Minibinder designs against a Flavobacteriales NadR/Ttd14 AAA domain-containing protein

Target sequence: MAKKAYYILTGPPSSGKTALINYFQHLGYTCFDEMARAIIKENKKNNINCFPWNNIKEFSHQVFLRSVDLFVAEPSNSLCFLDRSIVDLIAYLDLAKIKRNPLYVKTIKDISYNKKVFFLPFWDKIYLNDNERIETKQQALLIEKHLLLVYRELGFDLVVVPKLKLEKRADFILKEIQ

Starting binder sequence: MTALEILELAFEVLAGEETSEDTIRSIRLHQRESLTRYSSEFAGLSDEEFDRVFDERLAAARRAAR

Modelled complex:
């Protein structure tokens, strides 16, 4: 089987995921930012009243389809890091007690996510130092639990990224890809 | 995935339930950008041509679902 080039980075808030994605981008890797964040920004700019807090079902459709759009090109051998995935979307819907859309689950089988997924755990040190945090510690840990459950349910191989300095976390991931 | 397969998936998502015009506009705008930029299947379409195809196909998919 050909090795798939799209590696997911996932984890709860306060895991250092954003910093790590930015670091890989600085190193020259192709990285795709979290879809939800981009969509919220765009919807505000375009006066589209669709957000997780007022219409999570329709917002999830936007996240889903934007995530699928990444795979429009011919198969690529270049390495790509993804900041979350459709699997994360399913986990957030489960947390919100919204019935899963069967298309989301089915489509995961049709797109070329690498089965090896890098999981960044909740990290108290990052949580305590974040002066702009939105989620509480309890919310972050609940998100973490649902992420672990759904990724395992869908057959992904979760690789826990150790709580290390940024450069060491990146080195760990690159070694695991080798 | 081909651009056509991705569009058909969008219509399947949108046709199965009543989706707001705001959400349709957001999806159409993004898919226009991504599919015409990254797919040879749609690279020659103008913005207006893509939007017309999208809207016509969505309307057809909604009729078929009813």
């Amino acid at each position: 089987m050909a090795k798939k080039a799209y590696y997911i980075l996932t984890g709860p808030p306060s895991s250092g995921k954003t910093a790590l994605i930015n670091y890989f981008q600085h190193l020259g890797y192709t990285c795709f930012d979290e879809m939800a964040r981009a969509i919220i920004k765009e919807n505000k700019k375009n006066n589209i009243n669709c957000f997780p807090w007022n219409n999570i079902k329709e917002f999830s459709h936007q996240v889903f389809l934007r995530s699928v759009d990444l795979f429009v090109a011919e198969p690529s051998n270049s390495l790509c890091f993804l900041d979350r995935s459709i699997v994360d979307l399913i986990a957030y819907l489960d947390l919100a007690k919204i019935k899963r859309n069967p298309l989301y689950v089915k489509t995961i089988k049709d797109i070329s996510y690498n089965k090896k997924v890098f999981f960044l755990p909740f990290w108290d040190k990052i949580y305590l130092n974040d002066n702009e945090r939105i989620e509480t510690k309890q919310q972050a840990l609940l998100i973490e639990k649902h992420l672990l459950l759904v990724y395992r349910e869908l057959g992904f191989d979760l690789v826990v990224v150790p709580k290390l300095k940024l450069e060491k976390r990146a080195d760990f991931i690159l070694k695991e890809i080798q | 995935m081909t651009a056509l397969e991705i569009l058909e998936l969008a219509f399947e998502v949108l046709a199965g339930e009543e989706t707001s015009e705001d959400t349709i506009r957001s999806i159409r705008l993004h898919q226009r950008e991504s599919l015409t930029r990254y797919s040879s299947e749609f690279a020659g379409l103008s913005d207006e041509e893509f939007d017309r195809v999208f809207d016509e196909r969505l309307a057809a998919a909604r009729r078929a679902a009813r």

Nothing here is measured in a lab: every structure and outcome is a computed prediction.

The first design, E17L+I27M, is expected to bind far more weakly than the starting parent sequence. In the binder's loop, L17 rests on target H61 but cannot keep the glutamate's salt bridge to target K57. In helix 2, M27 retains target L65 and loses Q62. Either loss could contribute.

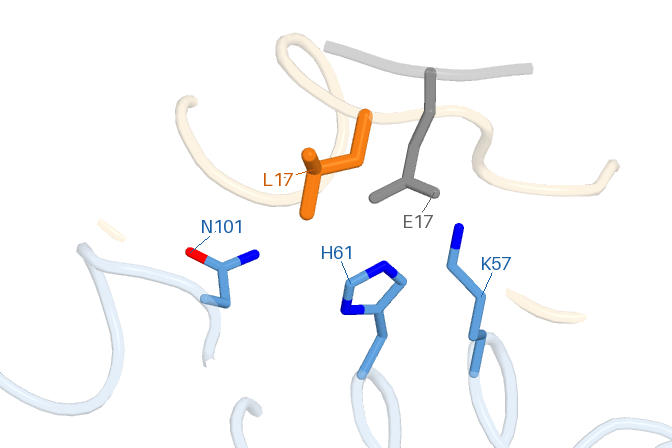
E17L near target K57, H61 and N101, with the old side chain gray, the new one orange and target residues blue. These views use one predicted model apiece and draw its polar contacts as dashes; a bond that most other predictions lack is treated as absent in the text.

For R25Q+Y38L, predicted binding is weaker than for the parent sequence. Both edits lie in helix 2. R25 hydrogen-bonds to the backbone of target N46 and lies against I48, whereas the shorter glutamine only grazes I48. L38 keeps the tyrosine's contact with target V72, making position 25 the likelier cause.

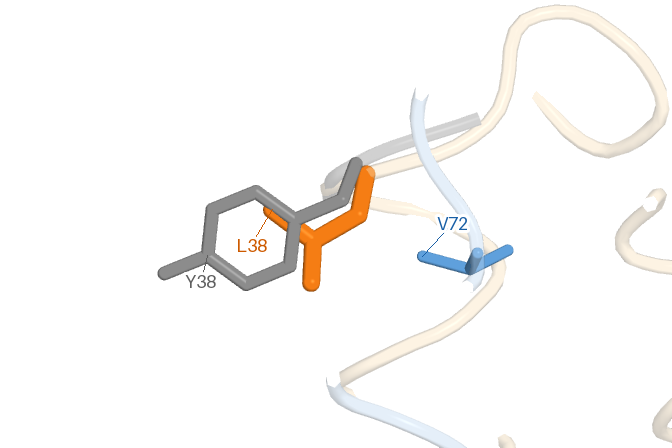
Y38L beside target V72.

T19K+R25N+S39K is predicted to weaken binding. Loop residue K19 adds target H61 to the existing E58 contact, and position 39 stays off the target. N25 loses both of the arginine's contacts, again suggesting that reach matters here.

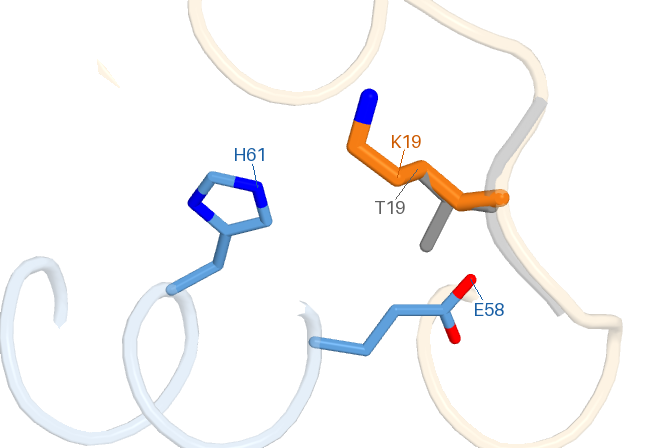
T19K beside target E58 and H61.

H30W+S34R+Y38R is expected to raise affinity and becomes the parent sequence. Along helix 2, the broad W30 ring covers target L65, R66 and D69, where histidine met only R66. S34 hardly reached the target and Y38 leaned on V72; both arginines now form salt bridges with target D69. Charge pairing and extra packing plausibly outweigh binder Q31's lost hydrogen bond to D69, though no single edit can be credited.

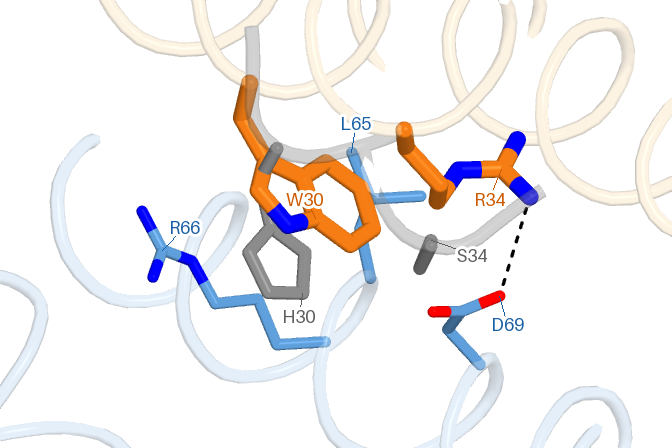
H30W and S34R with target L65, R66 and D69.

T2Y+S20N gives much lower modelled affinity than the parent sequence. Near the N-terminus, Y2 firms up a faint contact with target V72. In the loop, N20 keeps the backbone hydrogen bond to target E58 but loses the one made by the serine hydroxyl. Binder D22 also loses its bond to target N49, so the start of helix 2 may be disturbed.

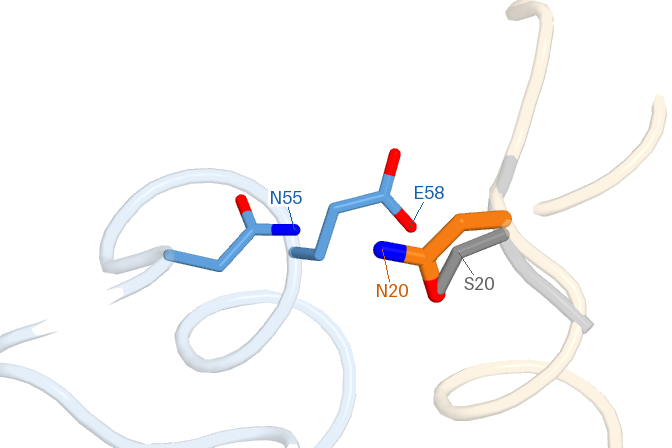
S20N near target N55 and E58.

On this prediction, W30Q+R34S makes binding weaker. Q30 hydrogen-bonds to target D69 and still meets R66, but no longer covers L65. S34 touches D69 without a salt bridge. The smaller, neutral pair seems a poor substitute for the ring and the charge.

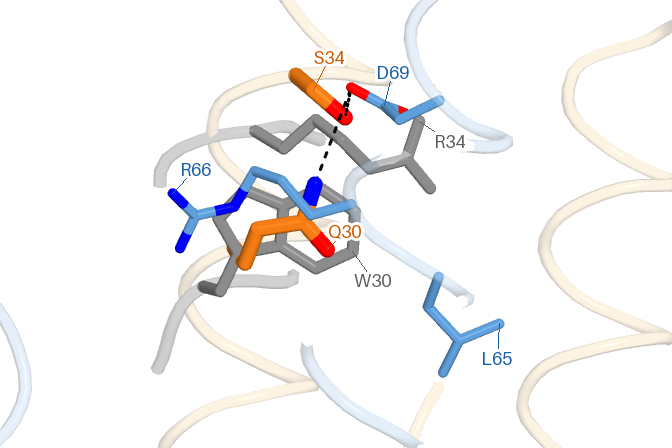
W30Q and R34S with target L65, R66 and D69.

E12Y+T23V+S26N is expected to bind far more weakly than the parent sequence. It cannot be placed reliably on the target, so its contacts are unknown. In the parent, helix 1 residue E12 rests on target L103, while in helix 2, T23 hydrogen-bonds to target E58 and S26 to N43 and Q62. Removing those two hydroxyls is a possible cause.

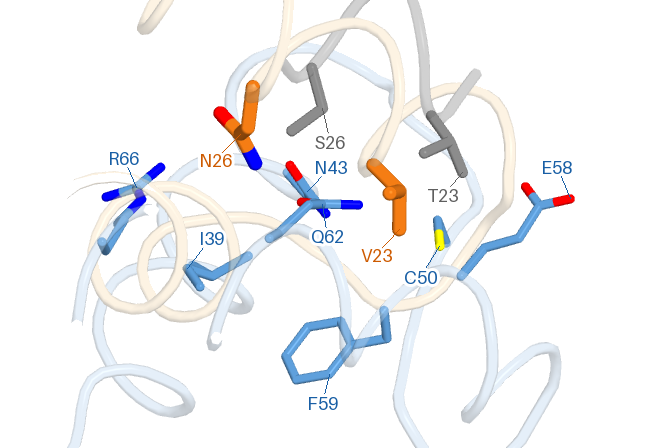
T23V and S26N laid onto the parent's pose, near target residues including N43, E58 and Q62.

Predicted binding for A3E+L9Y+R34Q falls below that of the parent sequence. In helix 1, position 3 still only brushes target V72, and Y9 trades target L65 for T107 while keeping F64, V68 and L103. The neutral Q34 gives up the salt bridge to target D69, perhaps the more costly change.

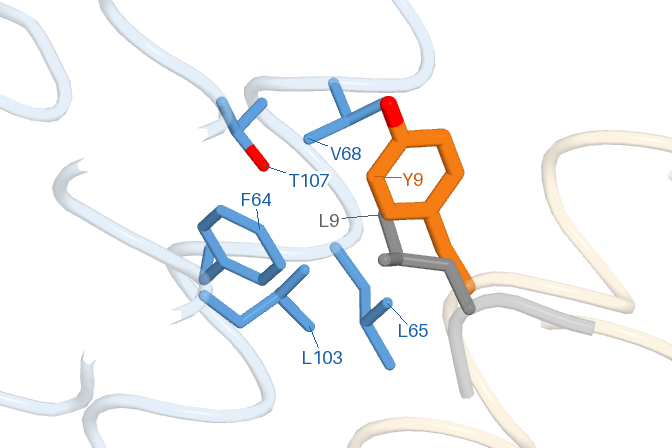
L9Y among target F64, L65, V68, L103 and T107.

I6L+E17Y+S26W is predicted to weaken binding sharply. In helix 1, L6 meets target V68, D69 and V72 just as isoleucine did. Y17 exchanges the salt bridge to target K57 for contacts with H61 and N101. The bulky W26 reaches target I39 and still hydrogen-bonds to N43, but no longer to Q62. The added aromatic surface apparently does not replace the original polar pairings.

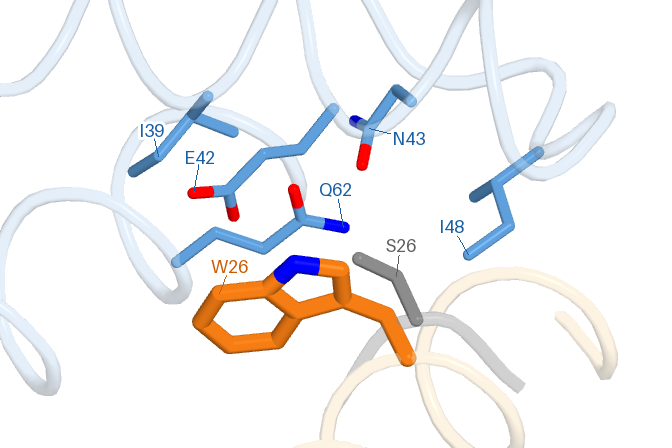
S26W among target I39, E42, N43, I48 and Q62.

D22E+L29N+W30H leaves expected affinity about where it is, and the parent sequence is kept. In helix 2, E22 retains target I48 but loses N49, and N29 leaves target N46. H30 gives up target L65 but hydrogen-bonds to R66 and D69, which may compensate. The binder's E17 salt bridge and R25 hydrogen bond also disappear, so neither bond alone explains the earlier declines.

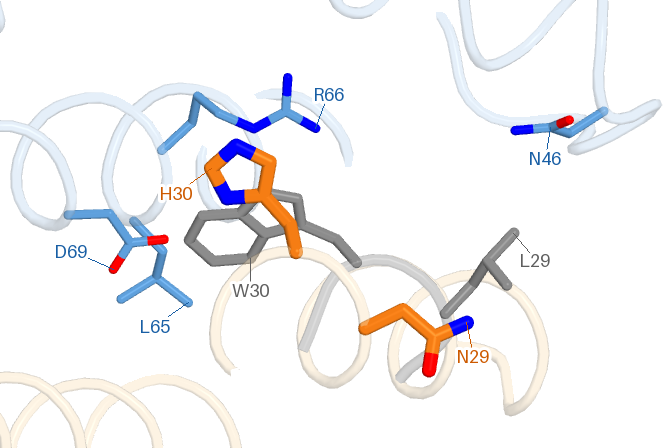
W30H and L29N with target N46, L65, R66 and D69.

E17K+R34H makes predicted binding much weaker. Neither new residue holds a steady contact, and the salt bridges to target K57 and D69 both vanish. Lysine brings a like charge toward K57, while histidine is shorter than arginine and mostly neutral, so both look mismatched.

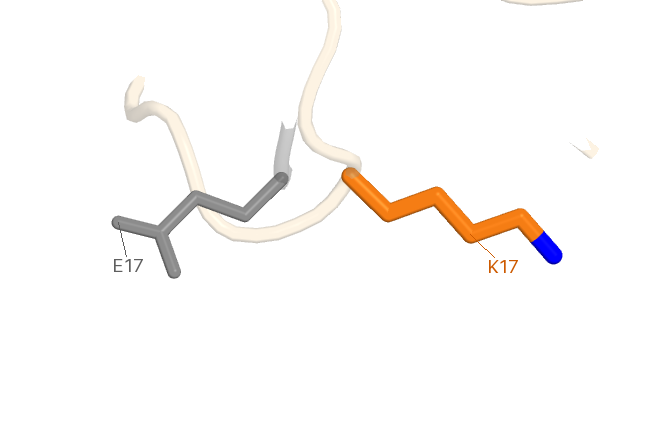
E17K, with the old binder laid onto the new pose and no target residue close enough to draw.

I6V+V13I is predicted to bind more strongly and becomes the parent sequence. Both edits are in helix 1. The smaller V6 draws back to light contact with target V68, D69 and V72. I13, one carbon larger than valine, adds target L65 and L103 to H61 and F64, and binder E17 now also rests on H61. Fuller packing of this largely hydrophobic patch is a reasonable explanation, although the edits are not tested separately.

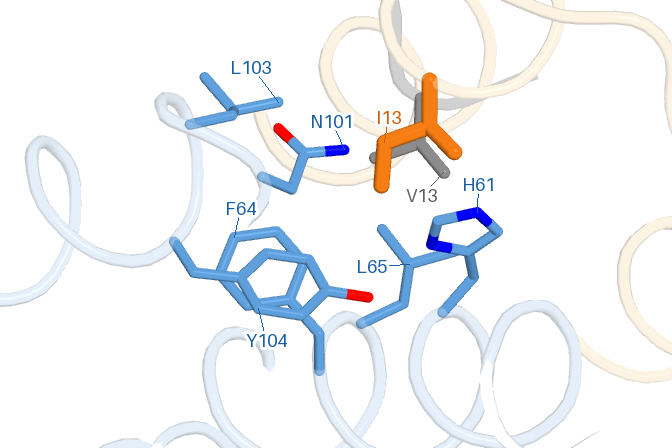
V13I near target H61, F64, L65, N101, L103 and Y104.

With L9K+E12I, modelled binding is on par with the parent sequence, which stays in place. K9 keeps the leucine's contacts with target F64, V68 and L103, probably through its carbon chain, and adds a hydrogen bond to T107. I12 rests on target L103 as glutamate did.

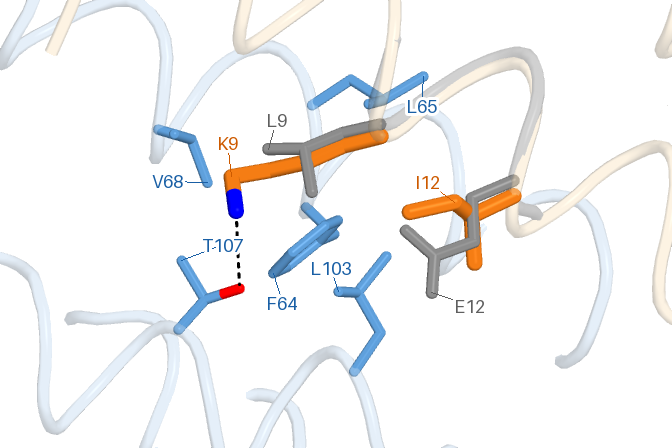
L9K and E12I with target F64, L65, V68, L103 and T107.

E17N+R34E+R38K is predicted to weaken binding greatly. N17 loses the salt bridge to target K57 and the hydrogen bond to H61. K38 preserves the pairing with target D69, but E34 puts a negative charge beside that aspartate, where repulsion is likely.

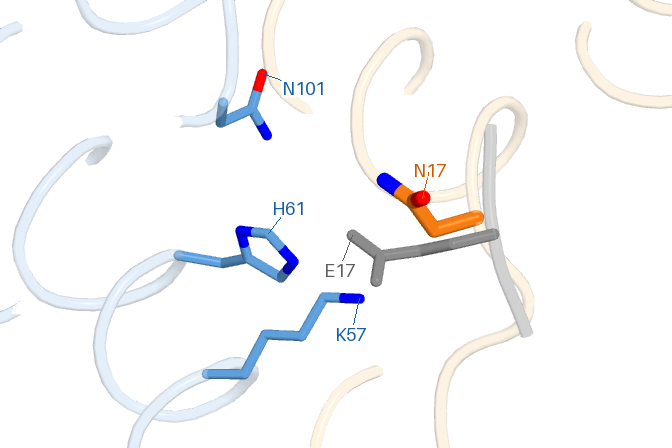
E17N near target K57, H61 and N101.

I13V+T19F+W30H lowers expected affinity steeply. V13 gives up target L65 and L103, and H30 gives up L65 and D69, keeping only R66. F19 adds target H61 to its E58 contact, while binder E17 loses H61. Since W30H was tolerated in another combination, thinner packing at 13 or bulk at 19 may matter more.

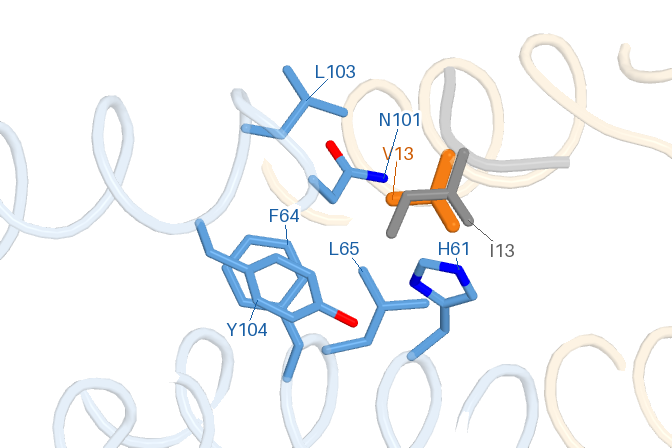
I13V near target H61, F64, L65, N101, L103 and Y104.

On this prediction, I13R+E17L makes binding far weaker, and the binder shifts on the target. R13 leaves target H61 and L65, hydrogen-bonds to T107 and forms a salt bridge with D110, but sits near the positive K106. L17 loses its polar bonds to target K57 and H61 and moves onto the patch I13 occupied. The patch appears to suit a hydrocarbon better than a charge.

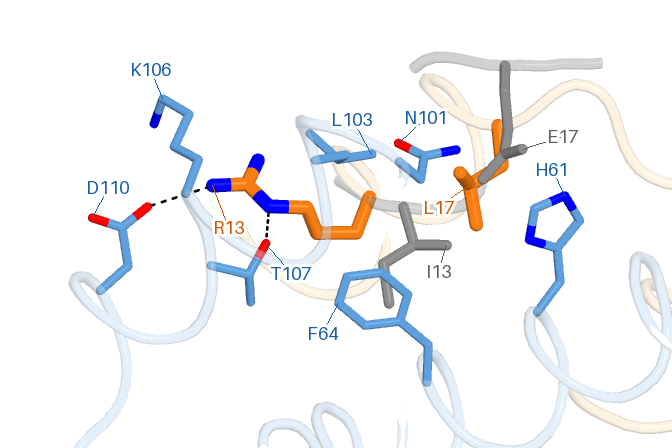
I13R and E17L, with the old binder laid onto the new pose, near target residues including H61, F64, L103, K106 and D110.

The best design overall carries I6V+V13I+H30W+S34R+Y38R. It has a confidently modelled interface and is predicted to bind more strongly than the starting binder.

Final binder sequence: MTALEVLELAFEILAGEETSEDTIRSIRLWQRERLTRRSSEFAGLSDEEFDRVFDERLAAARRAAR

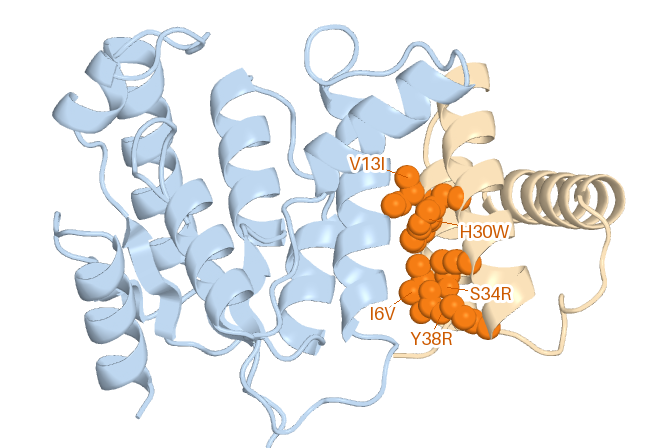
The final complex, with the target pale blue, the binder pale orange and side chains that differ from the start as orange spheres.

Because edits always come in groups, preferences at single positions are inferences. The predictions favor hydrophobic packing from helix 1 on target F64, L65, V68 and L103, with isoleucine at binder position 13 alongside valine at 6. Positions 9 and 12 are more forgiving, accepting lysine and isoleucine together. In helix 2, the predictions favor positive side chains at 34 and 38 facing target D69, and a ring at 30, where tryptophan is retained and histidine can be tolerated.

Between these regions, the predictions favor glutamate at binder position 17 near target K57 and H61; every design replacing it fares far worse. They also favor small hydroxyl side chains at 20, 23 and 26 for target E58, N43 and Q62, and a long arginine at 25 for the target's N46 to I48 stretch. Changes to avoid are reversing the charge at 17 or 34, neutralizing either, placing arginine at 13, and trading the small hydrogen-bonding residues for bulkier or nonpolar ones.